# Ranking antibody variants against the ribonuclease VapC

The starting design is an antibody Fv that sits on a largely helical face of VapC, a ribonuclease from Janthinobacterium.

Target sequence: MGAYLVDTDVIVAARKGSAAPAGVVAFFEQIAPEDRYVPVQVIAELRAGIQPSWRREAALDALALEGWLEAVLAEYAPRLLEFDLDCALVCARLQGRGTMLSVDRQIAAMGIAYGLTVVSGRLDSFAAQGLRLENPFK

Starting design: VH: QVQLVQSGAEVKKPGASVKVSCKASGYTFTSHAIHWVRQAPGQGLEWMGYINPKNGETKYNEKFRGKATMTSDTSASTAYMELSSLRSDDTAVYYCARRLLFESGLAYWGQGTTVTVSS VL: DIVMTQSPSTLSASVGDRVTITCKASQDVFFDVAWYQQKPGKAPKLLISDTFFLASGVPSRFSGSGSGTEFTLTISSLQPDDFATYFCQQDWSDPYTFGQGTKLEIK

Backbone model:
């Protein structure tokens, strides 16, 4: 069985359980928790995605949002992957000349370096030679 | 079941004011903000702002600052929006609405209150 | 203000067609996009929250996708009840702006 590197959109879509898109539900049903990894950059995106103005506007439900993020962190704590030197060297090869380093390039590099399939609805953002991609939204 | 019931249609002259009410039921009134949305005849939707009934905090779309005043009465589970110095271009349907917890979008809507401003 | 631009403005289609409506945000709104259906004389009805999530009672032929600046509402097999006006809305940053609307008409 292959292991997977899960992008932000898949984790966000999974928040509502059975109300999630059918392919996302199927992905989490078929793939064991120990085969699902999260790059640390996704945690940063989730944290930033809890918009301050939304929290201020909806202070009444801010605890529910923080509780959800805590549950995500607890689930993936043993399978959070770091962006290390090997990842950086792979990322350099992907960037090409004159290209700004991006979070998506870093995640693609991690997929290659760790030998993982990237799961995302944004396949074009991760396209790279030697990277396996899967779109559960289709 | 969550319900938002608005006051009835109003016809006003330019320069007058109007106060639209939105009575909430089926949930703890102070647990969610009440949003106001405007729709001019044949036009799209415009977000006007919200009130947080727990602490009285408001946020206004700057387009409506000074025009709209949002208040609430927690003992009556009712939100209010007052429009001042009415002009003919204030003619619209005004909706109150509420979100679900930590989701985008307005899940519950009042039936709308038509405000007509004519000379 | 974040501008939400819908396309097309008007769409003519037949029962059974697959229909796609696109909403582009003028800046990144994460996944904080909702879709609404509105029929004449009625309040808008929430169809999709947070890009992906069907609201309660919404048929499974409706679906949403997207992220960042581009978002799509799809109706997989159009039914007679689906002829209406559709709006997207971002609520990432105030003011929480709506798209200009897409009128879906029977062909």
């Amino acid at each position: 069985m292959g292991a997977y590197l899960v992008d932000t959109d898949v984790i966000v879509a999974a928040r509502k359980g059975s109300a999630a898109p059918a392919g996302v539900v199927a992905f989490f049903e078929q793939i064991a928790p120990e085969d699902r990894y999260v790059p640390v950059q996704v945690i940063a995106e989730l944290r930033a995605g809890i918009q301050p103005s939304w929290r201020r506007e909806a202070a009444l439900d801010a605890l529910a949002l923080e509780g959800w993020l805590e549950a995500v962190l607890a689930e993936y704590a043993p399978r959070l992957l770091e962006f290390d030197l090997d990842c950086a060297l792979v990322c350099a090869r992907l960037q090409g000349r004159g290209t700004m380093l991006s979070v998506d390039r870093q995640i693609a590099a991690m997929g290659i370096a760790y030998g993982l399939t990237v799961v995302s609805g944004r396949l074009d953002s991760f396209a790279a030679q030697g990277l396996r991609l899967e779109n559960p939204f289709k | 079941q969550v319900q938002l019931v608005q006051s009835g249609a109003e016809v006003k002259k330019p320069g007058a004011s109007v106060k639209v009410s939105c009575k909430a039921s089926g949930y703890t009134f102070t647990s969610h903000a009440i949003h106001w949305v405007r729709q001019a005849p044949g036009q799209g939707l415009e977000w006007m702002g919200y009130i947080n009934p727990k602490n009285g905090e408001t946020k206004y779309n700057e387009k409506f600052r000074g025009k709209a005043t949002m208040t609430s009465d927690t003992s009556a589970s009712t939100a209010y929006m007052e429009l001042s110095s009415l002009r003919s271009d204030d003619t619209a349907v005004y909706y109150c609405a509420r979100r679900l917890l930590f989701e985008s979008g307005l899940a519950y809507w009042g039936q709308g209150t038509t405000v007509t401003v004519s000379s | 203000d974040i501008v939400m631009t819908q396309s097309p403005s008007t769409l003519s289609a037949s029962v059974g067609d697959r229909v796609t409506i696109t909403c582009k945000a003028s800046q990144d709104v994460f996944f904080d996009v909702a879709w609404y259906q509105q029929k004449p004389g009625k309040a808008p009805k929430l169809l999709i929250s947070d890009t992906f999530f069907l609201a309660s009672g919404v048929p499974s032929r409706f679906s949403g996708s997207g992220s960042g600046t581009e978002f799509t509402l799809t109706i997989s097999s159009l039914q007679p009840d689906d002829f209406a006006t559709y709006f997207c809305q971002q609520d990432w940053s105030d003011p929480y702006t709506f798209g200009q609307g897409t009128k879906l008409e029977i062909k």

Residues are numbered sequentially along each chain, not by an antibody scheme. Light-chain Phe30, Phe31, Phe52, Phe53 and Trp92 lay their rings against the target. Light-chain Asp50 and heavy-chain Arg99 and Glu103 form salt bridges with target Arg15, Glu57 and Lys16, respectively. All structures and binding effects here are computed, not measured.

## Round 1

What happens when light-chain D50Y puts a ring in place of an acid in CDR-L2?

Prediction: The variant ranks far lower than the start. Asp50 pairs with target Arg15, whereas with tyrosine no reliable pose emerges. The arginine probably needs a compact, negatively charged partner.

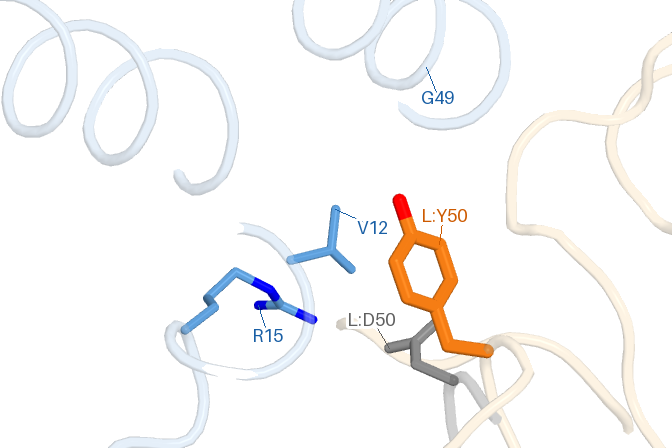
Light-chain D50Y, with the old side chain gray, the new one orange, and target Val12, Arg15 and Gly49 blue. Dashes in these pictures mark polar contacts in a single prediction; the text goes by what most predictions agree on, which may be fewer bonds.

## Round 2

How does heavy-chain N52P, in CDR-H2, compare with the start?

Prediction: It is expected to be a much weaker binder. Asn52 has no steady hold on the target, so lost contacts cannot explain why the variant's placement becomes uncertain. Proline's rigid backbone may distort the loop.

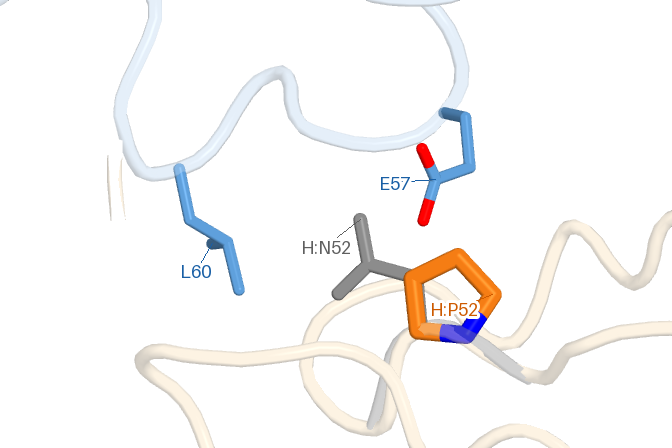
Heavy-chain N52P laid onto the earlier pose, near target Glu57 and Leu60.

## Round 3

What does light-chain F30W, a larger ring in CDR-L1, do?

Prediction: Predicted binding is improved, and this becomes the running best. Phe30 rests on target Gly49, while Trp30 also reaches Val12, Leu46 and Ile50. The pose shifts, bringing light-chain Asp32 and Asp91 into polar contact with target Arg56, and light-chain Trp92 against target Pro52. Both the fuller hydrophobic packing and the repositioning may contribute.

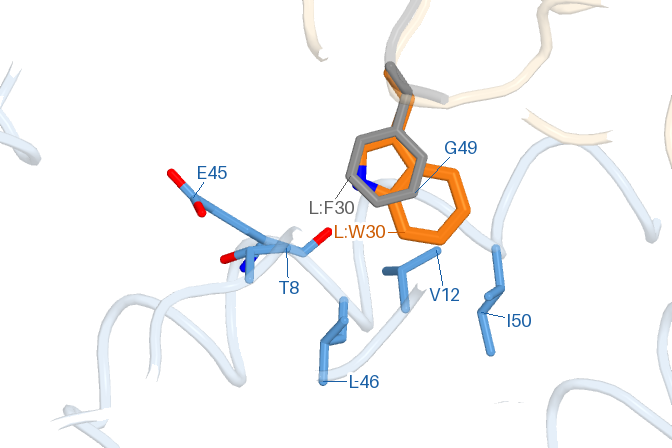
Light-chain F30W beside target Val12, Leu46, Gly49 and Ile50.

## Round 4

How does histidine fare at the same position, as light-chain W30H?

Prediction: It brings a large predicted loss against the running best. Trp30 covers target Val12, Leu46, Gly49 and Ile50, but the histidine variant has no dependable pose. A smaller, more polar ring seems ill suited to this greasy patch.

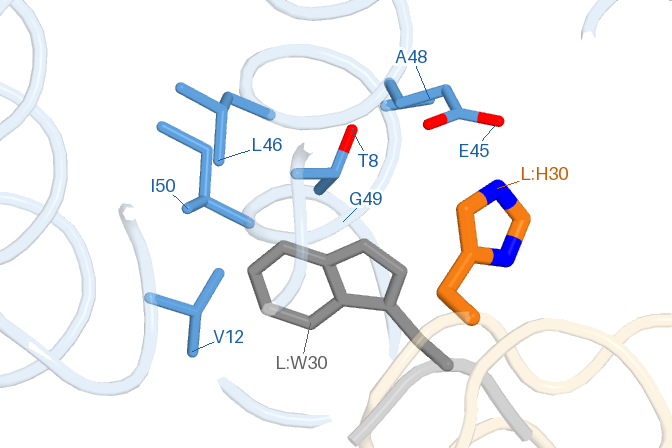
Light-chain W30H with target Val12, Leu46, Gly49 and Ile50.

## Round 5

What is the effect of light-chain F31L, next door in CDR-L1?

Prediction: The design is predicted to bind far worse. Phe31 lies against target Thr8, Asp9 and Val12, and with leucine the complex cannot be placed with confidence. Leucine is also hydrophobic, so the ring's size and flat shape probably matter.

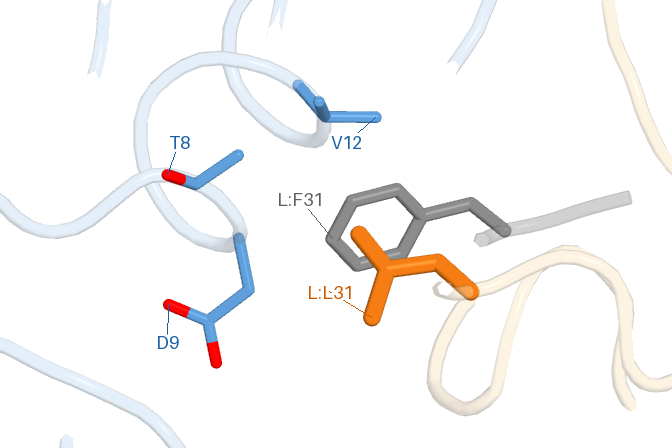
Light-chain F31L facing target Thr8, Asp9 and Val12.

## Round 6

Where does light-chain W30Y, one aromatic residue for another, rank?

Prediction: It ranks far lower than the running best. The packing of Trp30 around target Val12 and Leu46 gives way to an uncertain pose. Tyrosine's hydroxyl may be costly to bury among nonpolar side chains.

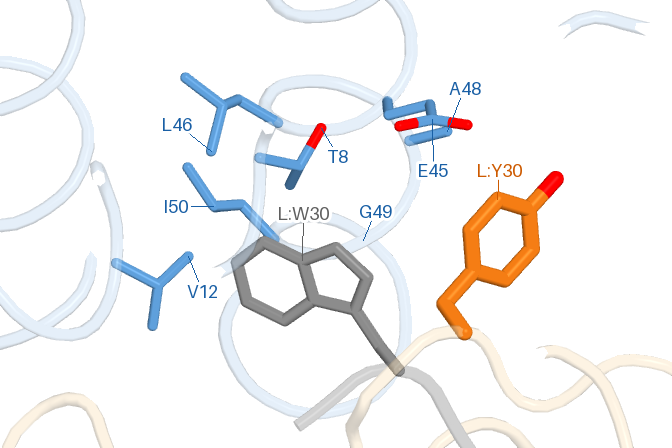
Light-chain W30Y near target Val12, Leu46, Gly49 and Ile50.

## Round 7

What follows from heavy-chain L101F in CDR-H3?

Prediction: Predicted binding is sharply reduced. Leu101 meets target Leu60, while the phenylalanine variant finds no convincing fit. This leucine-to-leucine contact may leave too little room for a rigid ring.

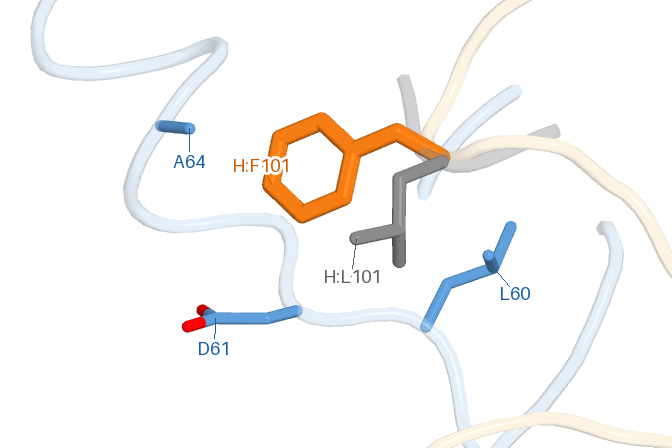
Heavy-chain L101F beside target Leu60, Asp61 and Ala64.

## Round 8

How does a small polar residue, from light-chain W30S, compare?

Prediction: A much weaker binder is expected. Serine is too short to span the target patch of Val12, Leu46, Gly49 and Ile50 as Trp30 does, which likely explains why its pose is unresolved.

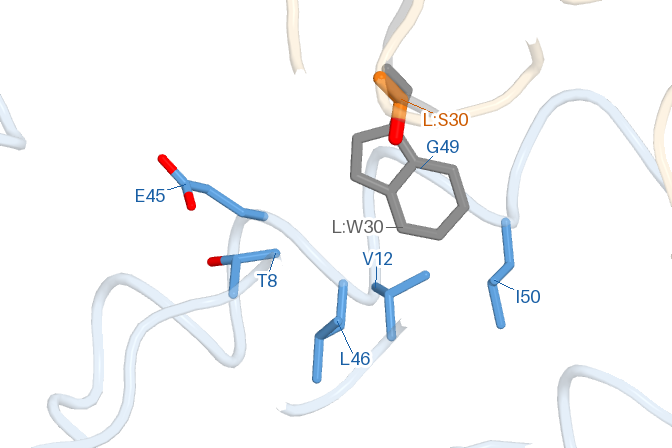
Light-chain W30S laid onto the earlier pose, with target Val12, Leu46, Gly49 and Ile50.

## Round 9

What if heavy-chain R99Y trades a charge for a ring in CDR-H3?

Prediction: The predicted loss is large. In the running best, Arg99 leans on target Glu57 and forms salt bridges with it and Asp61. Tyrosine yields no trustworthy pose, plausibly because it cannot balance those acids.

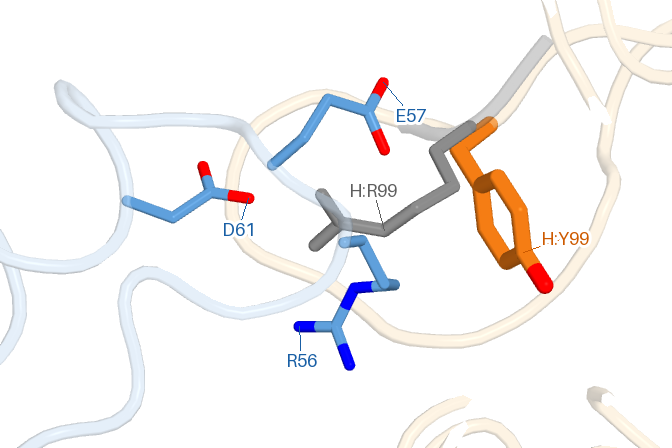
Heavy-chain R99Y among target Arg56, Glu57 and Asp61.

## Round 10

What does adding a hydroxyl through light-chain F31Y do?

Prediction: Predicted binding is essentially unchanged, and Phe31 stays. Tyr31 keeps the packing on target Thr8, Asp9 and Val12 and adds a hydrogen bond to the Asp9 backbone. However, light-chain Asp32 and Asp91 lose their links to target Arg56, which may cancel any benefit.

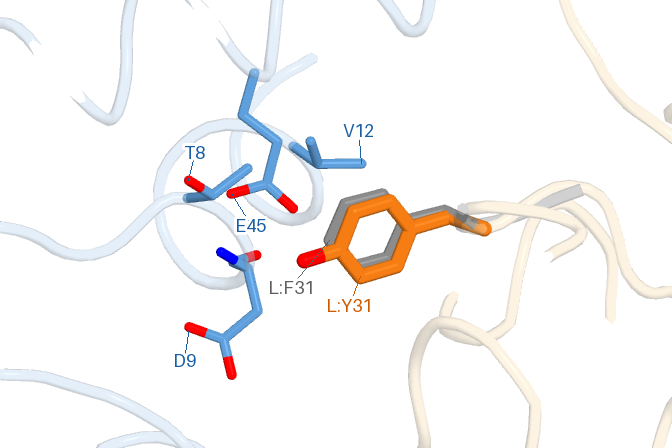
Light-chain F31Y with target Thr8, Asp9, Val12 and Glu45.

## Round 11

How does heavy-chain F102N, a small amide in place of a CDR-H3 ring, fare?

Prediction: It is predicted to bind better and is carried forward with Trp30. Phe102 touches target Leu60, Asp61 and Ala64, with a backbone hydrogen bond to Asp61. Asn102 instead touches target Leu65, and light-chain Asp91 loses its backbone hydrogen bond to target Arg56. These contacts do not explain the gain.

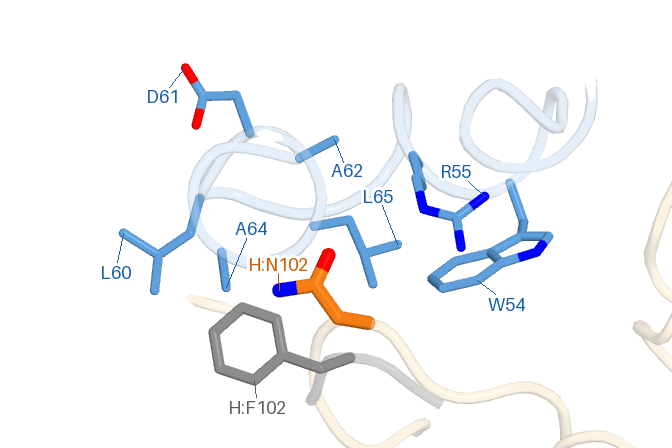
Heavy-chain F102N near target Leu60, Asp61, Ala64 and Leu65.

## Round 12

What results from trimming a CDR-L3 acid with light-chain D91A?

Prediction: The variant ranks higher and becomes the running best. Asp91 only grazes target Trp54, whereas Ala91 makes a backbone hydrogen bond to it. Heavy-chain Ser104 and light-chain Asp32 also close against Trp54, although light-chain Trp30 lets go of target Ile50. Removing the carboxylate may let the target's bulky ring settle between the two chains.

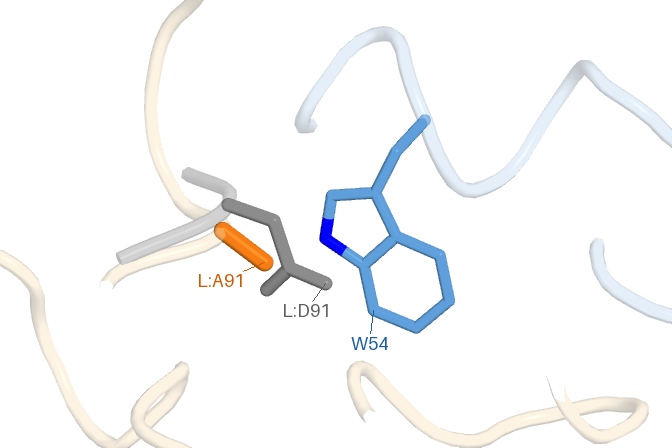
Light-chain D91A next to target Trp54.

## Round 13

Where does heavy-chain R99F stand against this running best?

Prediction: It is expected to be a weaker binder. Arg99 lies against target Trp54 and pairs with Glu57, while Phe99 meets target Arg56 in a shifted pose. Some new contacts form, but heavy-chain His35 loses its hydrogen bond to target Glu57, and heavy-chain Asn102 its backbone bonds to target Arg15 and Asp61. As with tyrosine, a neutral ring seems unable to support this polar network.

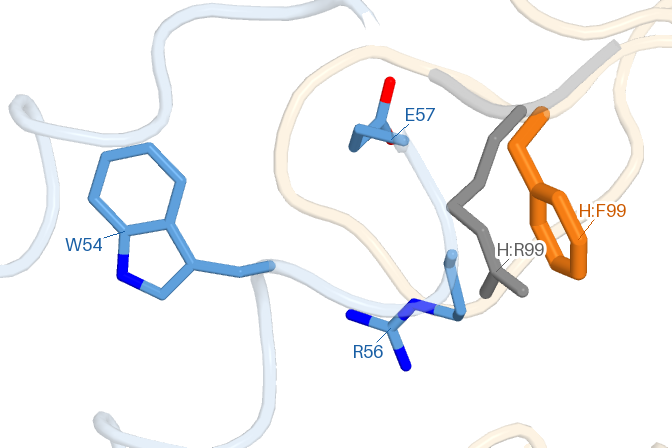
Heavy-chain R99F with target Trp54, Arg56 and Glu57.

## Round 14

What does light-chain F31T, a short branched side chain, do?

Prediction: Predicted binding is greatly reduced. Where Phe31 covers target Thr8, Asp9 and Val12, Thr31 just brushes Val12. Heavy-chain Ser104 and light-chain Asp32 also lose contact with target Trp54. Together with the leucine and tyrosine results, this suggests that the position needs an aromatic ring.

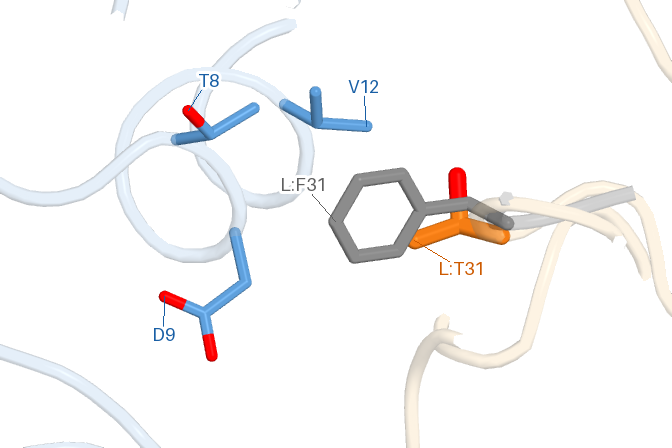
Light-chain F31T facing target Thr8, Asp9 and Val12.

## Round 15

How does heavy-chain N102L, similar in size but nonpolar, compare?

Prediction: It ranks lower. In the running best, Asn102 rests on target Asp61 and makes backbone hydrogen bonds to it and Arg15. Leu102 keeps these and adds target Ala64, and light-chain Trp30 regains target Ile50. Yet target Trp54 loses its packing with heavy-chain Arg99 and Ser104 and its hydrogen bond to light-chain Asp32, which may outweigh the additions.

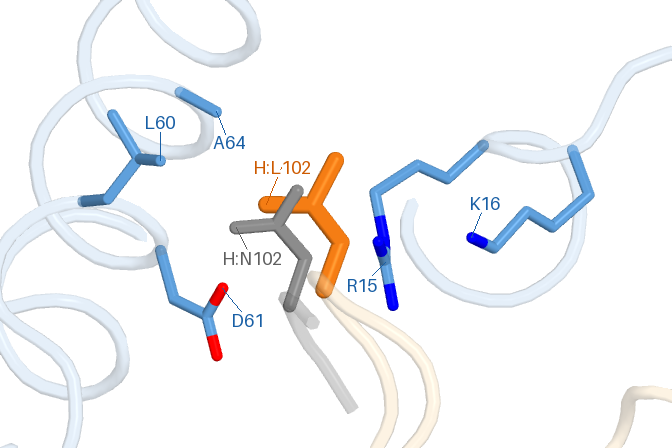
Heavy-chain N102L near target Arg15, Asp61 and Ala64.

## Round 16

What happens when light-chain W30F restores the starting residue?

Prediction: Predicted binding is about the same, so Trp30 stays. Phe30 keeps target Val12, Leu46 and Gly49 but not Arg55. Light-chain Asp32 gains a salt bridge to target Arg56, while some heavy-chain packing on target Trp54 and Asp61 is lost. Phenylalanine reaches more of the patch than it does in the start, so tryptophan's advantage apparently depends on the surrounding design.

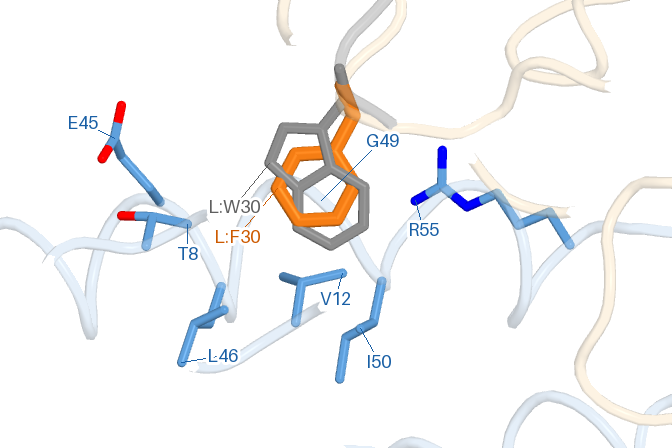
Light-chain W30F beside target Val12, Leu46, Gly49 and Arg55.

## The overall best and what the target favors

The best design carries light-chain F30W and D91A with heavy-chain F102N, and it is predicted to bind far better than the start.

Final design: VH: QVQLVQSGAEVKKPGASVKVSCKASGYTFTSHAIHWVRQAPGQGLEWMGYINPKNGETKYNEKFRGKATMTSDTSASTAYMELSSLRSDDTAVYYCARRLLNESGLAYWGQGTTVTVSS VL: DIVMTQSPSTLSASVGDRVTITCKASQDVWFDVAWYQQKPGKAPKLLISDTFFLASGVPSRFSGSGSGTEFTLTISSLQPDDFATYFCQQAWSDPYTFGQGTKLEIK

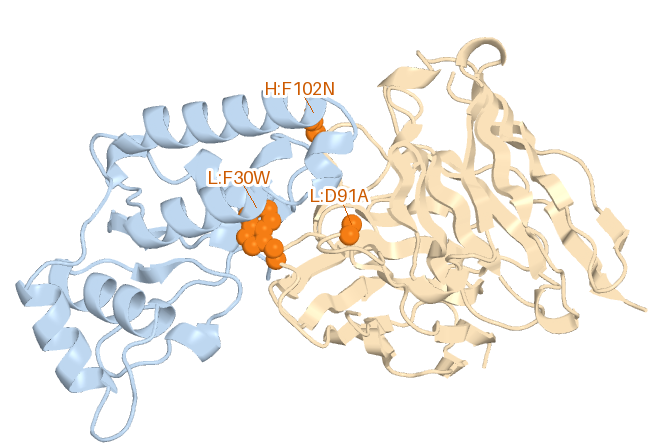
The whole final complex, with the target pale blue, the binder pale orange and the side chains that differ from the start as orange spheres.

In the light chain, the predictions favor aromatic rings over the target surface around Val12. Position 30 takes tryptophan or, in the final setting, phenylalanine, but not histidine, tyrosine or serine. Position 31 takes phenylalanine or tyrosine, but not leucine or threonine. Light-chain Phe52, Phe53 and Trp92 also line the interface, though no round tests them.

The predictions also favor matched charges, with light-chain Asp50 opposite target Arg15 and heavy-chain Arg99 opposite target Glu57. Every ring tried in their place ranks lower.

Elsewhere, modest side chains are favored. Alanine at light-chain 91 appears to make room for target Trp54, asparagine outranks phenylalanine and leucine at heavy-chain 102, and leucine outranks phenylalanine at heavy-chain 101. Finally, the predictions argue against proline at heavy-chain 52, even though that position has no steady target contact in the starting design.